# Mutating a minibinder against an Oligoflexus response regulator

The target is a response regulator from Oligoflexus, possibly just one domain of it.

Target sequence: MTQERQAIILVIEDDDYCRDLLDQILTMNGYIVKVAHNGLEGLDMLHRVRPDLILLDMKMPVMNGWEFSRRLRLEKNNTVPFVIVSAAEDIQTRAQETGANGWLEKPFELESLLTIVESHLKKALNGNDGTRE

Starting binder: MLSREEARRRFRELVRRKLRGEISFEEWKAGVKKVLRDAEGSEDPEDKLLVLRILMVLSAANYYPDEEEPLRAILRFAGKV

All structures and binding outcomes here were predicted from modelled complexes, not measured.

## 1. S59→H and F77→H

On binder helix 3, S59 hydrogen-bonded to the target backbone at F108 and L110. On helix 4, F77 lay against target Y17, D20 and L21. Computationally, the double mutant bound less favorably than the starting design.

It had no reliable pose. Histidine may have been too bulky for serine's spot beside the backbone, too polar to replace phenylalanine, or both.

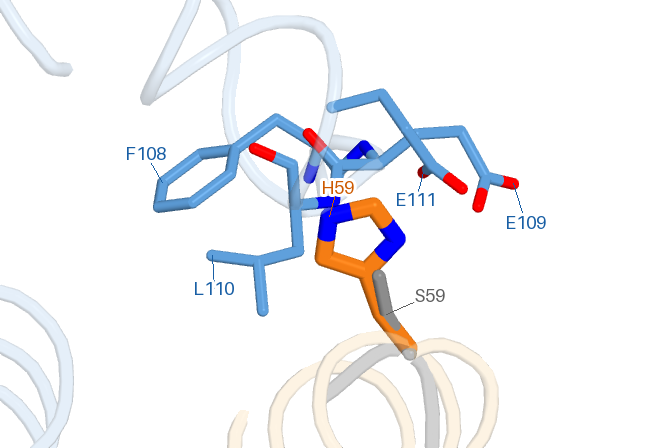
S59→H overlaid on the earlier pose near target F108 and L110, with the old side chain gray, the new one orange and target residues blue. Only one of the repeated predictions is pictured each time, with dashes for its possible hydrogen bonds; some don't hold up in repeat predictions, and the text doesn't count them.

## 2. L55→I and P70→L

The binder's L55, on helix 3, rested on target P107, while P70 on helix 4 grazed target M28. These mutations made for a much worse predicted binder.

No convincing complex emerged. Isoleucine's branch near the backbone could have crowded P107, or replacing proline could have shifted helix 4.

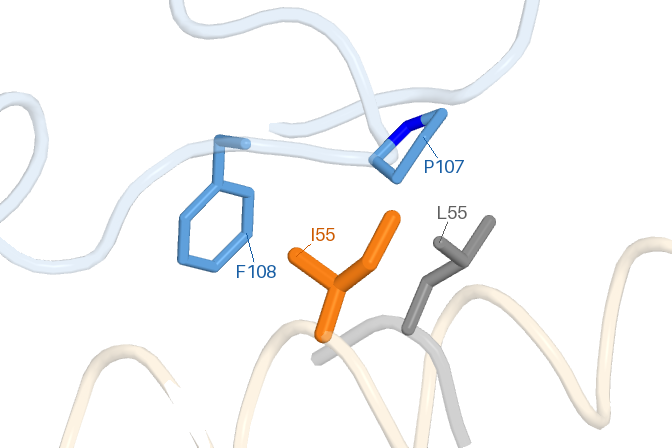
L55→I beside target P107 and F108.

## 3. L55→S and K80→R

Binder L55 sat on target P107, and K80, on helix 4, only brushed target Y17. The computed outcome was a large gain in binding, and this design became the running best.

S55 still touched P107. R80 packed against Y17 and formed a salt bridge with target D20, while binder M56 picked up target K106. Arginine's flat, charged tip suits an aromatic ring beside an acid, and serine may have eased crowding, but neither mutation was tested alone.

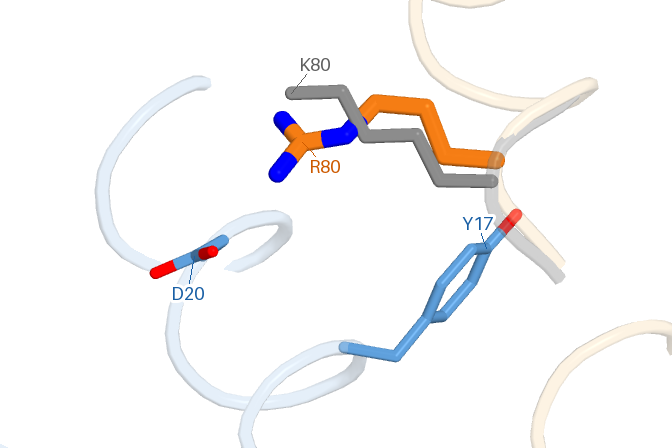
K80→R with target Y17 and D20.

## 4. L52→H and R53→M

On binder helix 3, L52 contacted target K106 and P107, and R53 salt-bridged to target D15 while lying against Y17. Built from the running best, this variant was predicted to be much the weaker binder.

H52 kept leucine's partners and added F108, but M53 merely skimmed target L21. Binder M56 lost K106 and P107, and V57 lost Y17. Removing the charge opposite D15 was a plausible cause, though histidine may have contributed.

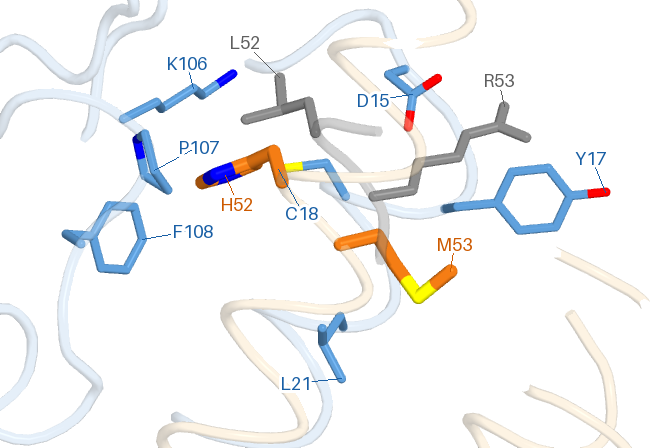
L52→H and R53→M among target D15, Y17, K106, P107 and F108.

## 5. F11→V and Y64→L

Binder F11, on helix 1, had slight contact with target Y17. Y64, in a binder loop, covered target M28 and L110 and hydrogen-bonded to N29. Together, the mutations yielded a far looser binder in the model.

V11 had no lasting target contact, and L64 only grazed I25 and M28. Binder F77 gained a backbone hydrogen bond to Y17, but S55 and M56 came off P107, and M56 off K106. Leucine lacks tyrosine's reach and hydroxyl, which probably mattered, although shrinking F11 could also have disturbed the fold.

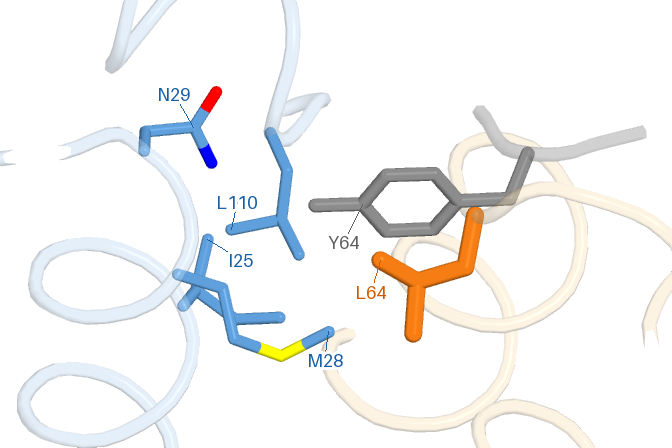
Y64→L near target I25, M28, N29 and L110.

## 6. L49→M and Y63→E

Both sites were on binder helix 3, with L49 against target D15 and Y63 against target L110, E111 and L114. For predicted binding, the pair was strongly detrimental.

The binder could not be placed with confidence. Glutamate was the likelier culprit, since it would put a negative charge beside E111 and two leucines.

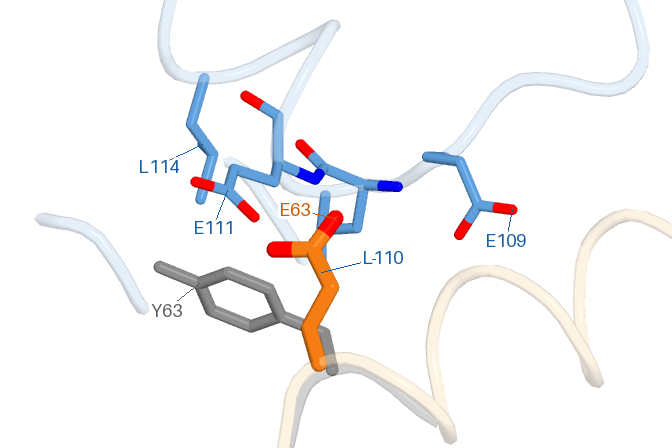
Y63→E overlaid on the earlier pose, with target L110, E111 and L114.

## 7. V81→W

V81, the binder's last residue, leaned on target Y17. Computationally, the tryptophan variant bound far less favorably than the running best.

W81 still touched Y17, but binder A78 lost its backbone hydrogen bond to that tyrosine, and M56 lost target K106. The larger ring apparently disturbed the fit around Y17 without finding another partner.

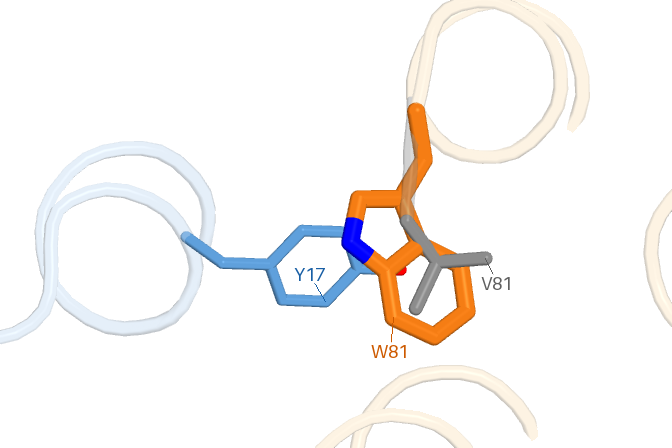
V81→W next to target Y17.

## 8. A60→K and Y63→F

On binder helix 3, A60 lightly touched target I25 and L110, and Y63 lay across L110, E111 and L114. The two mutations made for a much poorer predicted binder.

The pose was too uncertain to interpret. Phenylalanine only removed a hydroxyl, whereas lysine brought length and charge to a hydrophobic spot, making it the stronger suspect.

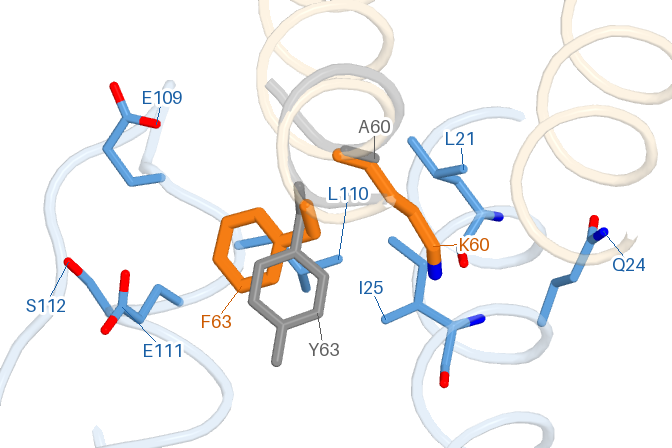
A60→K and Y63→F overlaid on the earlier pose near target I25, L110 and E111.

## 9. L52→Q and A78→L

Binder L52 packed against target K106 and P107, and the backbone of A78, on helix 4, hydrogen-bonded to target Y17. The modelled outcome was a large loss of binding.

Q52 held only K106. L78 kept the hydrogen bond and packed on Y17, D20 and L21, but binder F77 lost Y17, A73 lost its backbone bond to target Q24, and M56 lost K106. Leucine may have competed with F77 for space, and polar glutamine may have suited P107 poorly.

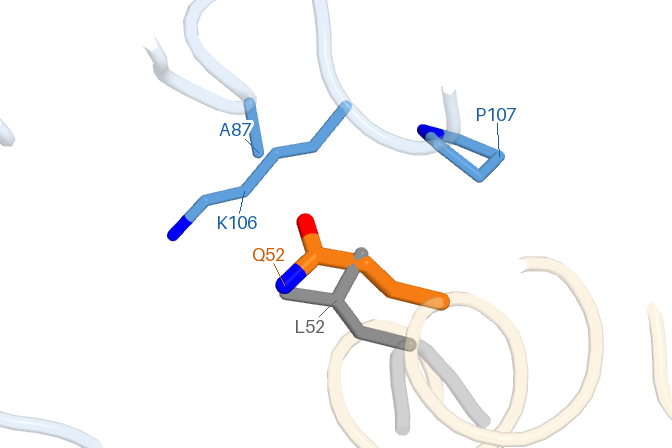
L52→Q beside target K106 and P107.

## 10. F11→W and Y64→E

Binder F11 skimmed target Y17, while Y64 contacted target M28, L110 and N29. This variant was expected to bind much more weakly than the running best.

It gave no dependable pose. A carboxylate is a poor cover for methionine and leucine, but F11 had changed too, as in design 5, so the role of Y64 was not isolated.

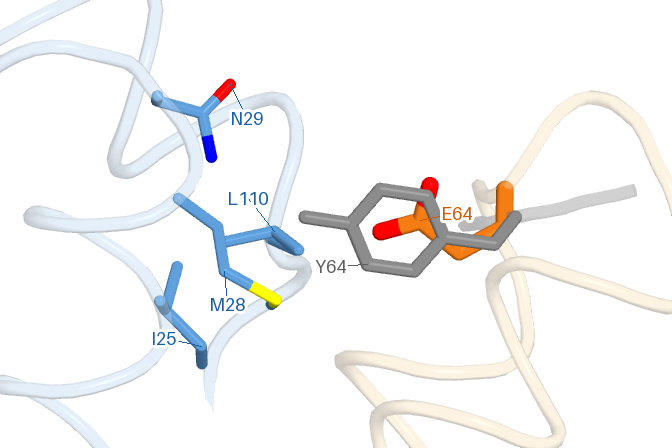
Y64→E overlaid on the earlier pose, with target M28, N29 and L110.

## 11. M56→I and I74→L

M56, on binder helix 3, touched target C18, K106, P107 and F108. I74, on helix 4, sat against target M28. These mutations yielded a far looser predicted binder.

I56 kept P107 and F108 and added L21, but gave up C18 and K106. L74 left M28 and only brushed L21 and Q24, while binder A60 settled on L110. Both replacements were hydrophobic, so shape was probably the problem.

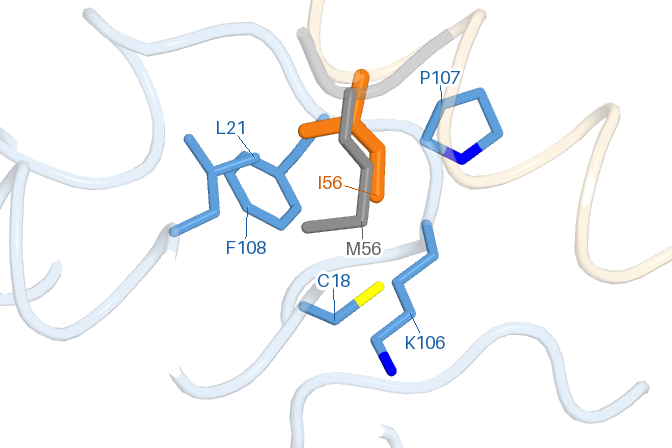
M56→I among target C18, L21, K106, P107 and F108.

## 12. F11→W and R80→W

Binder F11 was barely in reach of target Y17, while R80 packed on it and paired with target D20. In the prediction, the two tryptophans were highly detrimental to binding.

No trustworthy pose resulted. W80 could not form a salt bridge, and either large ring might have crowded the area around Y17.

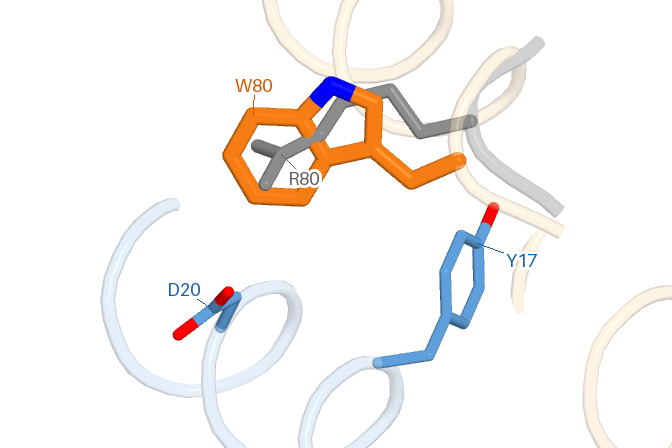
R80→W with target Y17 and D20.

## 13. F77→A

The ring of binder F77 spanned target Y17, D20 and L21. Computationally, the alanine variant compared very unfavorably with the running best.

A77 made only glancing contact with Y17 and Q24. This single mutation suggested that the ring supplied important packing against the target helix, which a methyl group could not replace.

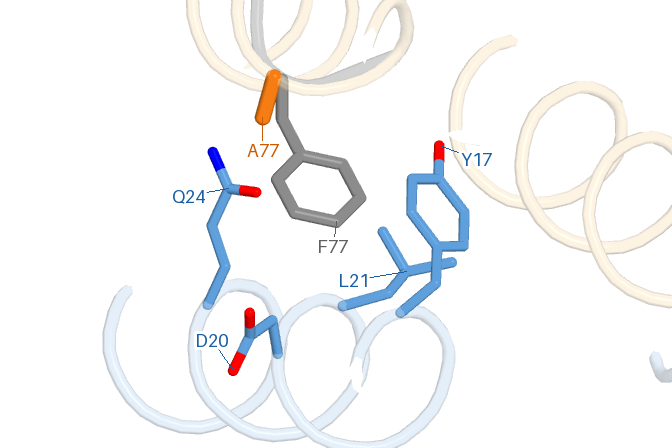
F77→A facing target Y17, D20, L21 and Q24.

## 14. M56→F

Binder M56 lay against target C18, K106, P107 and F108. Phenylalanine made for a better predicted binder, and this design became the running best.

F56 kept C18 and F108 and traded K106 and P107 for L21, L22 and I25. Binder S59 gained target E109 and I74 gained L21, while S55 eased off P107. The ring seemed to fill the hydrophobic pocket between the target's helix and its F108 loop more fully than methionine had.

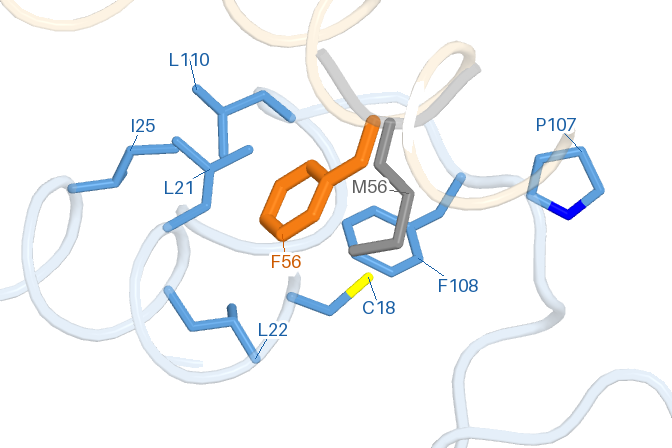
M56→F among target C18, L21, L22, I25 and F108.

## 15. F11→L and S55→D

Binder F11 and S55 made only faint contact, with target Y17 and P107 respectively. The predicted outcome was a steep loss of binding.

L11 had no consistent target contact. D55 packed on P107, but binder S59 lost target E109, Y64 lost L110, and A73 lost its bond to Q24. Burying a charge against proline could have been costly, as could altering F11.

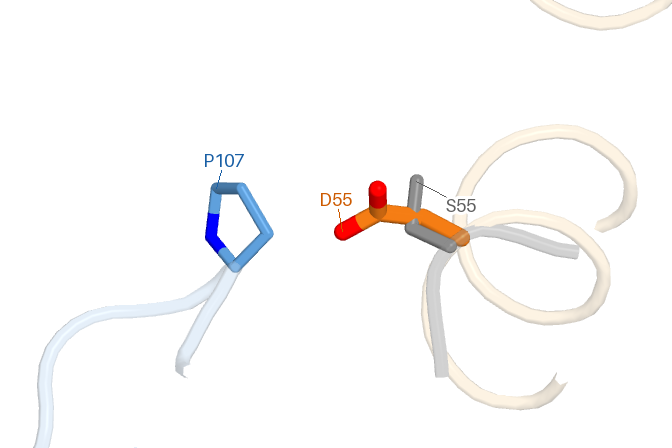
S55→D next to target P107.

## 16. R80→Y

In the running best, binder R80 still lay against target Y17, though its salt bridge to D20 was no longer evident. The tyrosine variant was predicted to be the weaker binder by a wide margin.

Its pose was unresolved. As with tryptophan in design 12, a rigid aromatic side chain may have been a poor substitute for a flexible, positive one near the acidic D20.

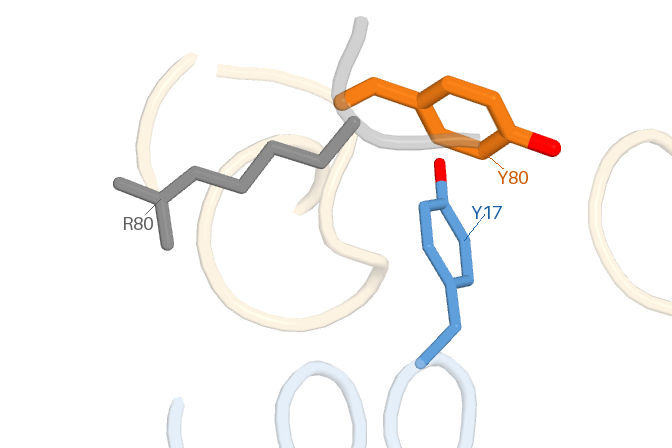
R80→Y overlaid on the earlier pose beside target Y17.

## 17. F56→K

Binder F56 nestled among target C18, L21, L22, I25 and F108. Lysine there yielded a much looser binder in the model.

K56 kept only C18 and sat close to the like charge of target K106. Binder S59 gained a hydrogen bond to the L110 backbone but lost E109, and L52 lost K106 and P107. Lost hydrophobic packing and charge repulsion probably both hurt.

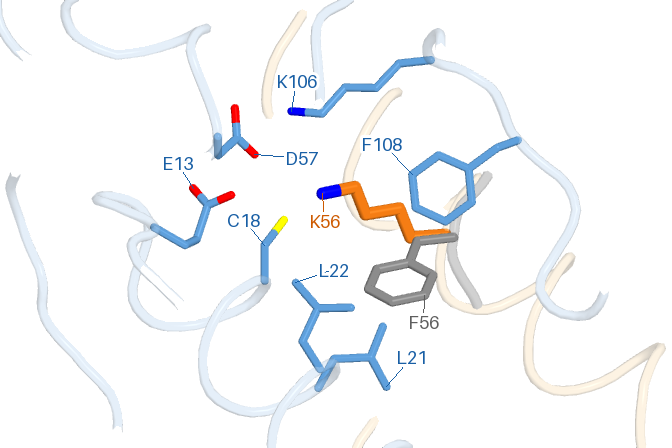
F56→K near target C18, L21, K106 and F108.

## 18. L52→Y

Binder L52 rested on target K106 and P107. As far as predicted binding went, tyrosine was about neutral, and the running best was kept.

Y52 held K106 and exchanged P107 for C18 and F108. Binder S59 gained a bond to the L110 backbone but lost E109, and I74 lost L21. The gains and losses apparently cancelled.

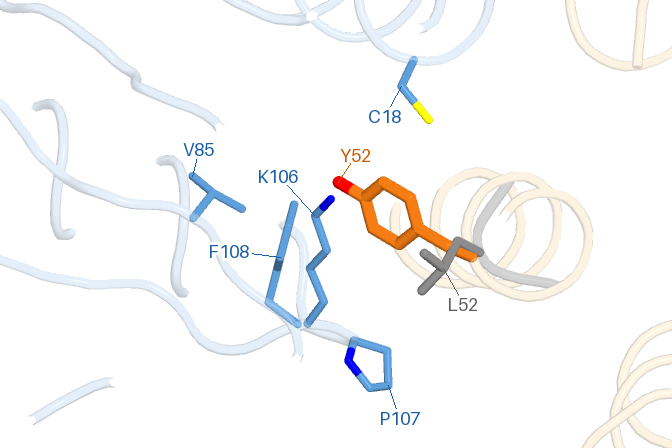
L52→Y with target C18, K106, P107 and F108.

## The best design and what this target wants

Design 14 was best overall. It carried L55→S, M56→F and K80→R, and was predicted, with a confidently modelled interface, to bind far better than the start.

Final binder: MLSREEARRRFRELVRRKLRGEISFEEWKAGVKKVLRDAEGSEDPEDKLLVLRISFVLSAANYYPDEEEPLRAILRFAGRV

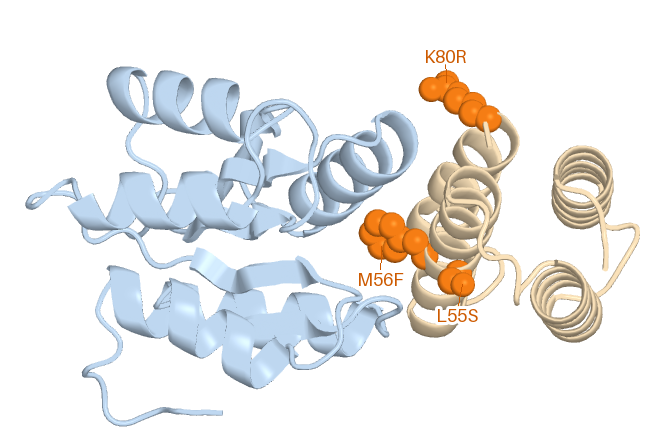
The whole final complex, with the target pale blue, the binder pale orange and the side chains that differ from the start as orange spheres.

The predictions favored a binder that filled the target's C18, L21, L22, I25 and F108 pocket with phenylalanine at position 56, and laid another, F77, across target Y17, D20 and L21. Around Y17, they favored arginine over tyrosine at binder position 80 and valine over tryptophan at 81. Position 52 accepted leucine or tyrosine.

Other preferences came only from paired mutations and were less certain. They pointed to keeping binder R53 opposite target D15, small residues at 55, 59, 60 and 78, I74 against target M28, and tyrosines at 63 and 64 around target L110. Every design that changed binder F11 fared badly, which its slight target contact did not explain.

The models argued against charge in the hydrophobic pocket or beside the target's L110, stripping the ring from position 77, and adding bulky aromatics at the binder's C-terminus.